# Side-chain swaps in a nanobody designed against glutathione peroxidase

The target is glutathione peroxidase from an unclassified Phenylobacterium.

Target sequence: MSEETPPALPDRLSVDPNSPYYDADVLQRNVGVRFKGQDKTNVEEYCVSEGWVRLAVGNSKDRHGNALTMKLQGPVEPYYREG

Starting nanobody (VHH), numbered sequentially along the chain: QVQLVESGGGLVQAGGSLRLSCAASRRTDSLKFMAWFRQAPGKEREFVAKIRGSGGSTTYGDSVKGRFTISRDNAEYLVYLQMDSLKPEDTAVYYCAAEKYSLYSVDEPMRGYWGQGTQVTVSS

Computed backbone of the complex, before any changes:
């Protein structure tokens, strides 16, 4: 018996539907992100090769109603969470 | 940013039918789910129905199951709520909502978009 293997996680992925790095097929597969070795919540986007995550800043919004975010540099390890 | 605009509310006699529409600024199958909630005066907001972006599976609140149907038209960026066998207890402001996907542990508070609401009034 063989298990279906999910697609390789992309180098860069965003939850923002307006982003060119948005991919609903990947996102629906329950993706988690480790940053500097620890699971992070509130991740809006990651990039492995450039080594950063973009985190939502609480409930703050910009003038267009989008979540305010900040970018943090460090090692990034995305993975498919078992669910 | 996702904008949601409800329409189709109004006054209807008990036993009648009404169809609500929610126009979205994005394809309705590109978000985690789209949903309808309602709130009657003096009551808490109540879940009515949702439709998942992936696969299109539907879920209904117990008070509307068998009477209401959620559906969508991805080409027109619309989600519908068909309300049949309406009762006075269905009188409420109906809200369209949507939730986006996330990249973190499940069970974060709902991060969603909400419409302004449309009034439905069911007279006896």
């Amino acid at each position: 018996m063989s298990e279906e293997t999910p697609p390789a996680l992309p180098d860069r992925l965003s939850v923002d539907p307006n982003s060119p790095y948005y991919d609903a097929d990947v996102l629906q597969r329950n993706v988690g992100v480790r940053f500097k070795g620890q699971d992070k919540t509130n991740v809006e986007e990651y990039c492995v090769s450039e080594g950063w995550v973009r985190l939502a800043v609480g409930n703050s919004k910009d003038r267009h109603g989008n979540a305010l975010t900040m970018k943090l540099q460090g090692p990034v390890e995305p993975y498919y969470r078992e669910g | 940013q996702v904008q949601l605009v409800e329409s189709g509310g109004g006054l209807v006699q008990a036993g009648g039918s009404l169809r609500l529409s929610c126009a979205a600024s994005r394809r309705t199958d590109s978000l985690k789910f789209m949903a309808w909630f309602r709130q009657a005066p003096g009551k808490e907001r109540e879940f009515v129905a949702k439709i998942r972006g992936s696969g299109g599976s539907t879920t209904y609140g117990d008070s509307v199951k068998g009477r209401f149907t959620i559906s969508r038209d991805n080409a027109e960026y619309l989600v519908y709520l068909q309300m049949d066998s309406l009762k006075p207890e269905d009188t409420a402001v109906y809200y369209c909502a949507a939730e986006k996907y996330s990249l973190y542990s499940v069970d974060e508070p709902m991060r969603g978009y909400w419409g302004q609401g449309t009034q439905v009034t069911v007279s006896s």

All structures and outcomes here are computed predictions, with no binding measurements behind them.

## Trial 1: K100N and L103I

The swaps replace Lys100 and Leu103 in the binder's CDR3 loop. Their contacts are unknown because the starting design, the initial reference, cannot be placed reliably on the target. Predicted binding is weaker. The variant's placement is also uncertain, so contacts cannot show whether the lost charge or the altered branching matters.

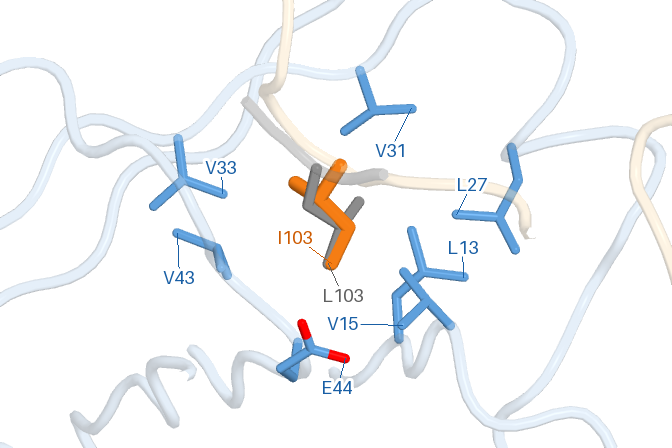
L103I is shown with target Val15, Val31, Val33 and Val43, with the old side chain in gray, the new one in orange and target residues in blue. These views use one predicted model apiece and draw its polar contacts as dashes; the text goes by what most predictions agree on, which may be fewer bonds.

## Trial 2: S30E and Y101N

Binder Ser30 in CDR1 becomes an acidic glutamate, and Tyr101 in CDR3 becomes a smaller asparagine. Neither has an assigned partner in the reference. The calculation disfavors the pair. No dependable binding geometry emerges, though the loss of aromatic surface is one possible cost.

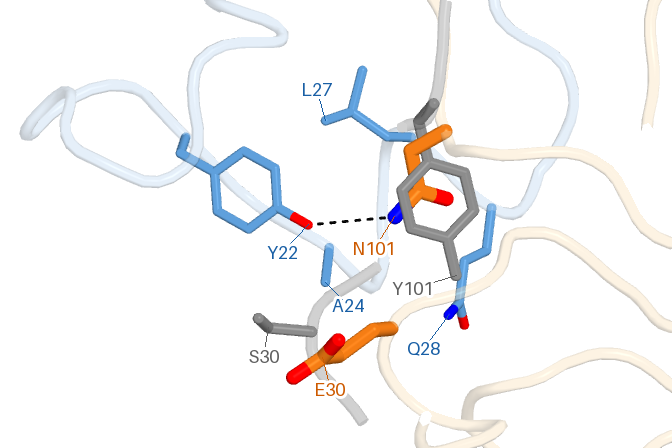
Y101N and S30E are shown with target Tyr22, Ala24, Leu27 and Gln28.

## Trial 3: Y101L and L103W

This trial removes the ring from binder Tyr101 and puts a bulky indole in place of Leu103, both at sites with undefined contacts. Computed binding goes down. The complex remains unresolved, but the result suggests that aromatic bulk cannot simply be moved along CDR3.

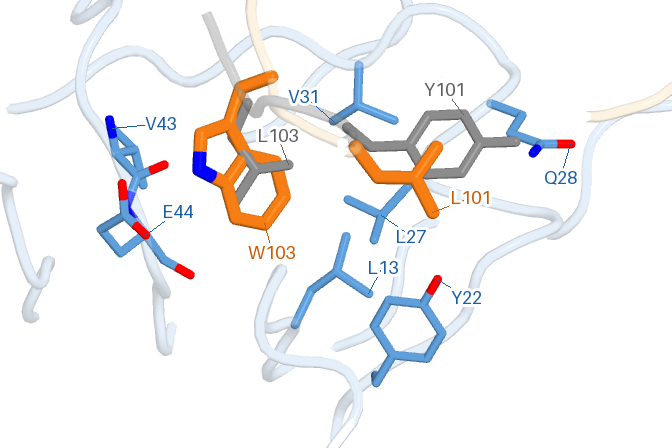
L103W and Y101L appear with target Leu13, Leu27, Val31 and Val43.

## Trial 4: K100P and Y101P

Prolines replace binder Lys100 and Tyr101, whose partners are unknown. The change is expected to hurt binding. No new contacts can be assigned, although consecutive prolines restrict the backbone and may deny CDR3 a useful shape.

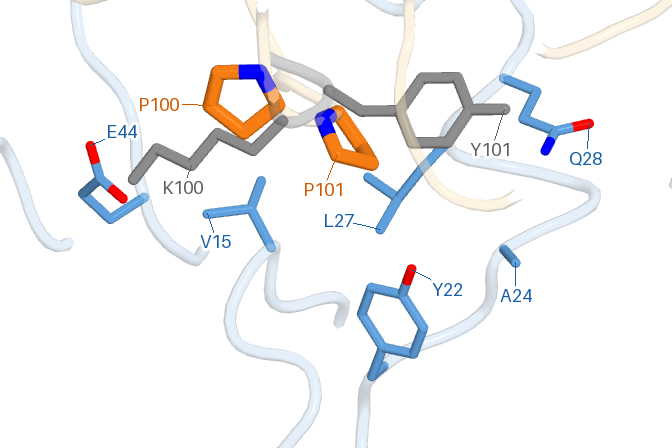
Y101P and K100P are drawn with target Val15, Tyr22, Leu27 and Glu44.

## Trial 5: R26G and Y101P

Binder Arg26 in CDR1 loses its side chain, while Tyr101 becomes proline. The reference defines contacts for neither. The result is a predicted loss, without a credible docked position. Glycine loosens a backbone and proline stiffens it, so loop shape could matter alongside the missing side chains.

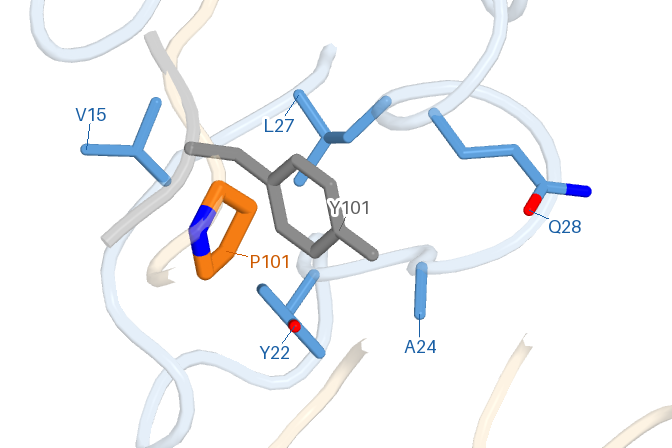
Y101P is shown with target Tyr22, Ala24, Leu27 and Gln28.

## Trial 6: V106P and E108D

Further along the binder's CDR3, where contacts are likewise unassigned, Val106 becomes proline and Glu108 shortens to aspartate. Predicted binding weakens, and the variant has no reliable placement. Charge is conserved, which leaves backbone restriction or side-chain shape and reach as plausible causes.

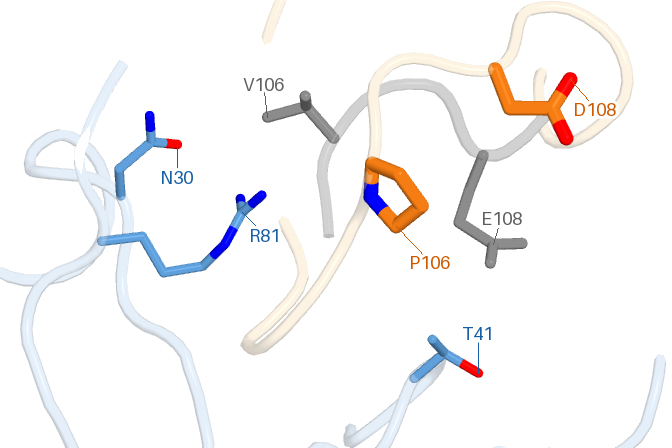
V106P and E108D appear with target Asn30, Thr41 and Arg81.

## Trial 7: K100E and V106T

These swaps reverse the charge of binder Lys100 and replace Val106 with a polar residue of similar shape. What the original residues touch is uncertain. This combination is disfavored by the calculation. With the new interface also undefined, the effects of charge and polarity cannot be separated.

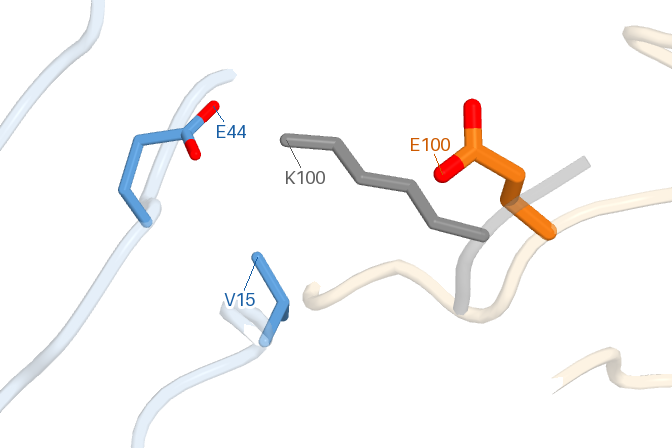
K100E is drawn with target Val15 and Glu44.

## Trial 8: Y101L and S105D

Binder Tyr101 becomes leucine and Ser105 becomes aspartate, at CDR3 sites with no established partners. Computed binding falls. The model offers no trustworthy contacts, but leucine may be a poor substitute for the flat ring, or the added acid may be costly to bury.

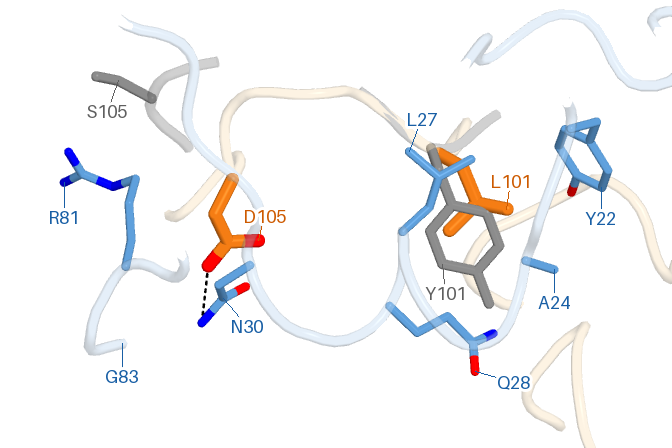
Y101L and S105D are shown with target Ala24, Leu27, Gln28 and Arg81.

## Trial 9: K100W and V106Q

Tryptophan replaces binder Lys100 and glutamine replaces Val106, neither of which has known contacts. The pair is expected to hurt. The binder's position stays unsettled, so the loss of positive charge at position 100 is only a candidate explanation.

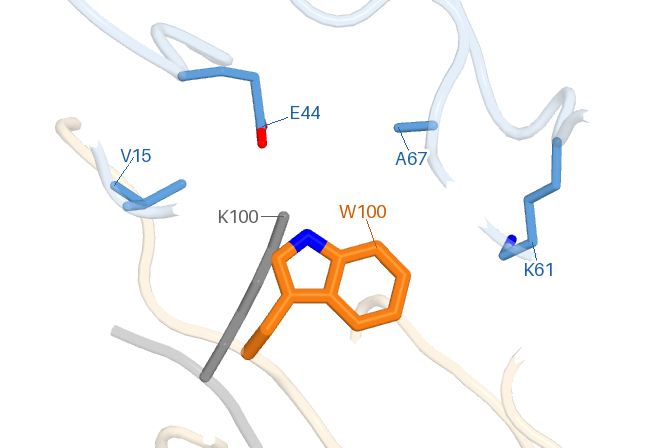
K100W appears with target Val15, Glu44, Lys61 and Ala67.

## Trial 10: S105E and R111N

Binder Ser105 becomes glutamate and Arg111 becomes asparagine, making CDR3 more negative at sites whose partners are unknown. Predicted binding is weaker than for the reference. No interpretable interface results, although the two acidic variants at position 105 together hint that a small neutral residue suits it better.

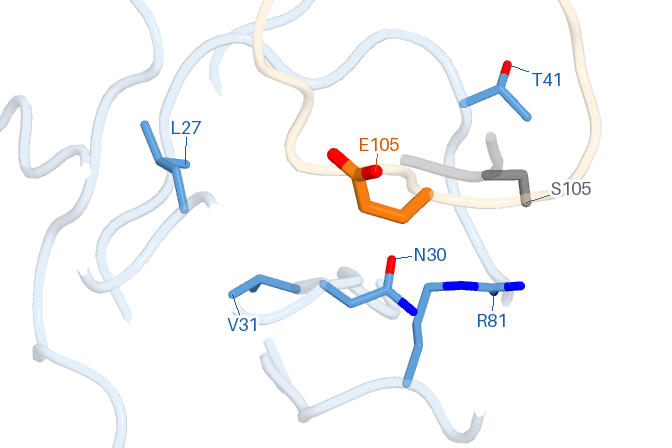
S105E is drawn with target Asn30, Val31, Thr41 and Arg81.

## Trial 11: Y101L and L103Y

Binder Tyr101 and Leu103, both without assigned contacts, exchange side chains. The exchange gives a predicted loss and no dependable complex. Because composition is unchanged, the location of each side chain appears to matter.

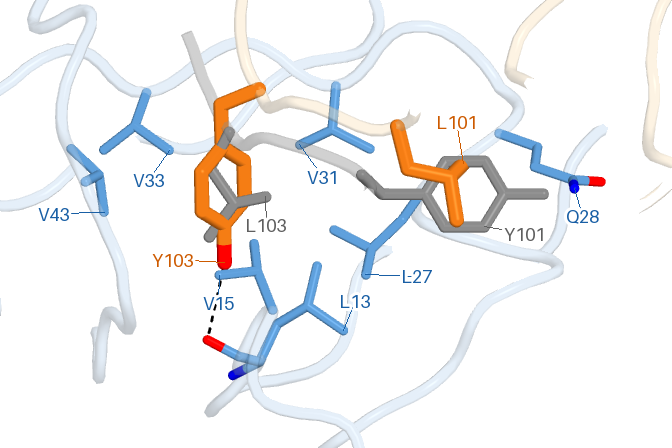
L103Y and Y101L are shown with target Leu27, Gln28, Val31 and Val43.

## Trial 12: Y101D and L103F

Aspartate takes the place of binder Tyr101, and phenylalanine that of Leu103. Their original surroundings are uncertain. The calculation disfavors this variant and cannot place it reliably. Either a charge at position 101 or a rigid ring at position 103 could be responsible.

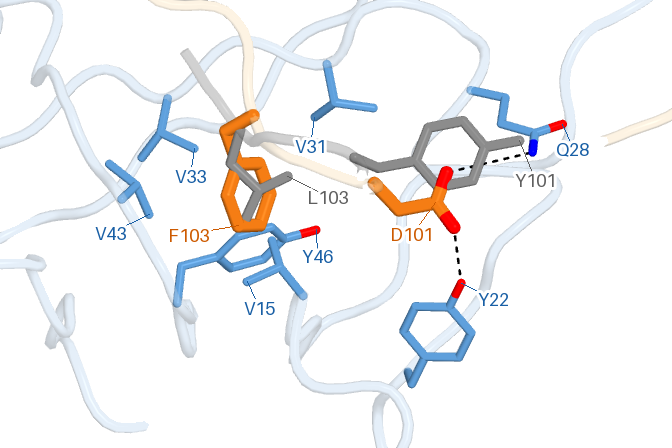
L103F and Y101D appear with target Tyr22, Gln28, Val33 and Tyr46.

## Trial 13: K100E and L103F

This trial combines charge reversal at binder Lys100 with phenylalanine at Leu103, with no reference contacts available for either. Computed binding goes down, and the geometry is too uncertain to explain why. The starting design remains the reference, with no swap carried forward.

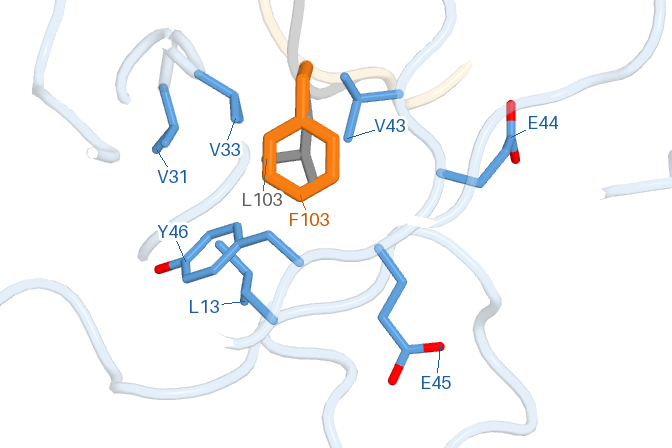
L103F is drawn with target Leu13, Val31, Val33 and Val43.

## Trial 14: S30I and R111Y

Binder Ser30 in CDR1 becomes a hydrophobic isoleucine, and Arg111 in CDR3 becomes tyrosine. Neither has an assigned partner in the reference. Predicted binding is stronger, and both swaps are carried forward in a new reference.

The binder can now be placed on the target. Its Ile30 rests against target Tyr22 and makes a backbone hydrogen bond to it, while binder Tyr111 has no consistent target contact. Isoleucine plausibly offers the tyrosine ring a nonpolar surface that serine and glutamate supply less well. However, R111Y may act indirectly through loop shape or charge, so neither swap can be credited alone.

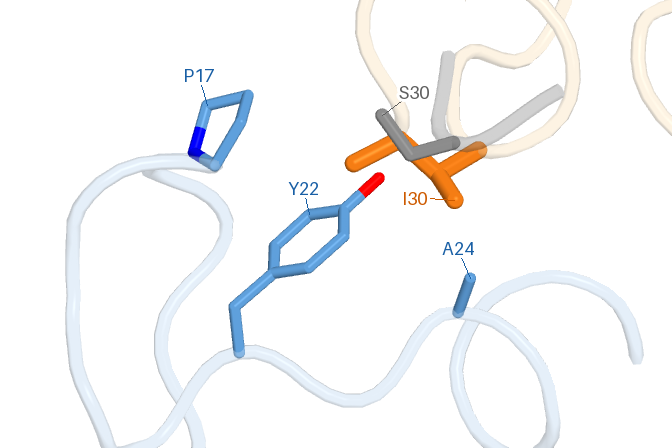
S30I is shown with target Pro17, Tyr22 and Ala24.

## Trial 15: R26N and L103Y

Binder Arg26 becomes asparagine and Leu103 becomes tyrosine. In the reference, Arg26 hydrogen-bonds to Asn18 in a target loop, and Leu103 sits among target Leu13, Val15, Leu27, Val31, Val33 and Val43. Computed binding drops sharply, so the reference is unchanged.

The variant no longer has a reliable position on the target. Tyrosine may be too large and polar for the aliphatic pocket, and the short asparagine may not reach target Asn18. Either could account for the loss.

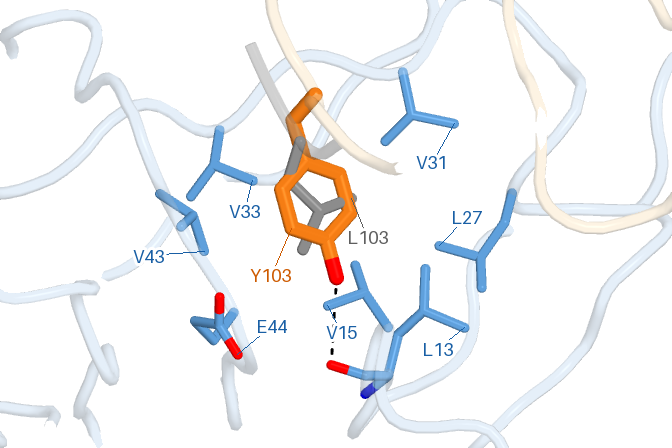
L103Y appears with target Leu13, Val15, Leu27, Val31, Val33 and Val43.

## Trial 16: F33A and S102T

Binder Phe33 in CDR1, which has no persistent target contact, becomes alanine. Binder Ser102 in CDR3, which only grazes target Val15 and Val31, becomes threonine. The result is a large predicted gain, and this variant becomes the reference.

Binder Ala33 also lacks a regular partner, and Thr102 makes only light contact with target Val15, Val31 and now Arg81. Nearby, binder Tyr104 gains packing against target Asn42 but loses a backbone-to-backbone hydrogen bond with target Val31. These small shifts do not explain so large a gain. Removing the phenyl ring or adding a branched residue may let CDR3 settle differently, but the two swaps are not tested separately.

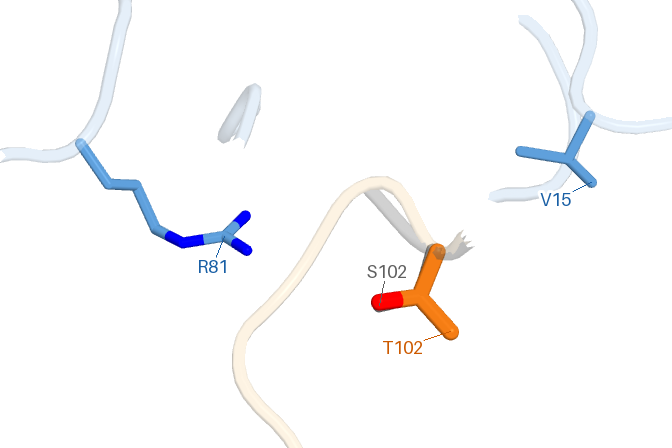
S102T is drawn with target Val15 and Arg81.

## The design with S30I, F33A, S102T and R111Y

The best design comes from trial 16 and includes the swaps from trial 14. Its predicted binding is far stronger than that of the start, and its interface is modelled with moderate confidence.

Final sequence: QVQLVESGGGLVQAGGSLRLSCAASRRTDILKAMAWFRQAPGKEREFVAKIRGSGGSTTYGDSVKGRFTISRDNAEYLVYLQMDSLKPEDTAVYYCAAEKYTLYSVDEPMYGYWGQGTQVTVSS

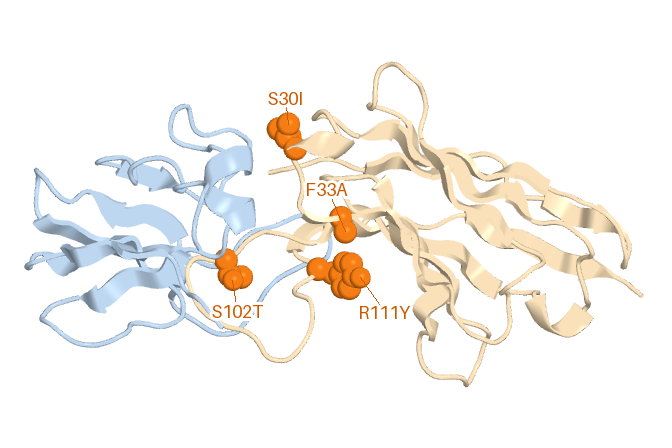
The whole final complex shows the target in pale blue and the binder in pale orange, with side chains that differ from the start as orange spheres.

## What the predictions favor against this target

The predictions favor a hydrophobic core supplied by CDR3. Binder Leu103 lies against target Val15, Val31, Val33, Val43 and Glu45, mostly strand residues, and leucine's shape appears to suit this site. Binder Tyr101 covers the target's helical Ala24, Leu27 and Gln28, while binder Tyr104 lies along target Thr41, Asn42 and Val43. Both surfaces seem suited to broad aromatic rings, although position 104 is never varied.

Polar contacts surround this core. Binder Lys100 forms a salt bridge with target Glu44, which argues for a positive charge there. Binder Arg26, Ser54 and Ser105 hydrogen-bond to target Asn18, Gln28 and Arg81, respectively, suggesting a long donor at position 26 and small hydroxyl side chains at the other two.

A target loop provides further support. Its Tyr22 meets the nonpolar binder Ile30, its Pro17 contacts binder Val2, Leu31 and Tyr113, and its Asn18 takes a backbone hydrogen bond from binder Gln1. Within the binder, the calculation favors Ile30 with Tyr111, and Ala33 with Thr102, as pairs.

The changes to avoid are inferred from paired swaps, so each is tentative. Disfavored binders include those that remove the positive charge at position 100, remove the ring at 101, or put isoleucine or an aromatic residue at 103. The same holds for shortening Arg26, replacing Val106 with proline or a polar residue, and adding an acid at 30 or 105, even though target Arg81 lies near the latter. Overall, the predictions favor keeping binder Lys100, Tyr101 and Leu103 while adjusting the residues around them.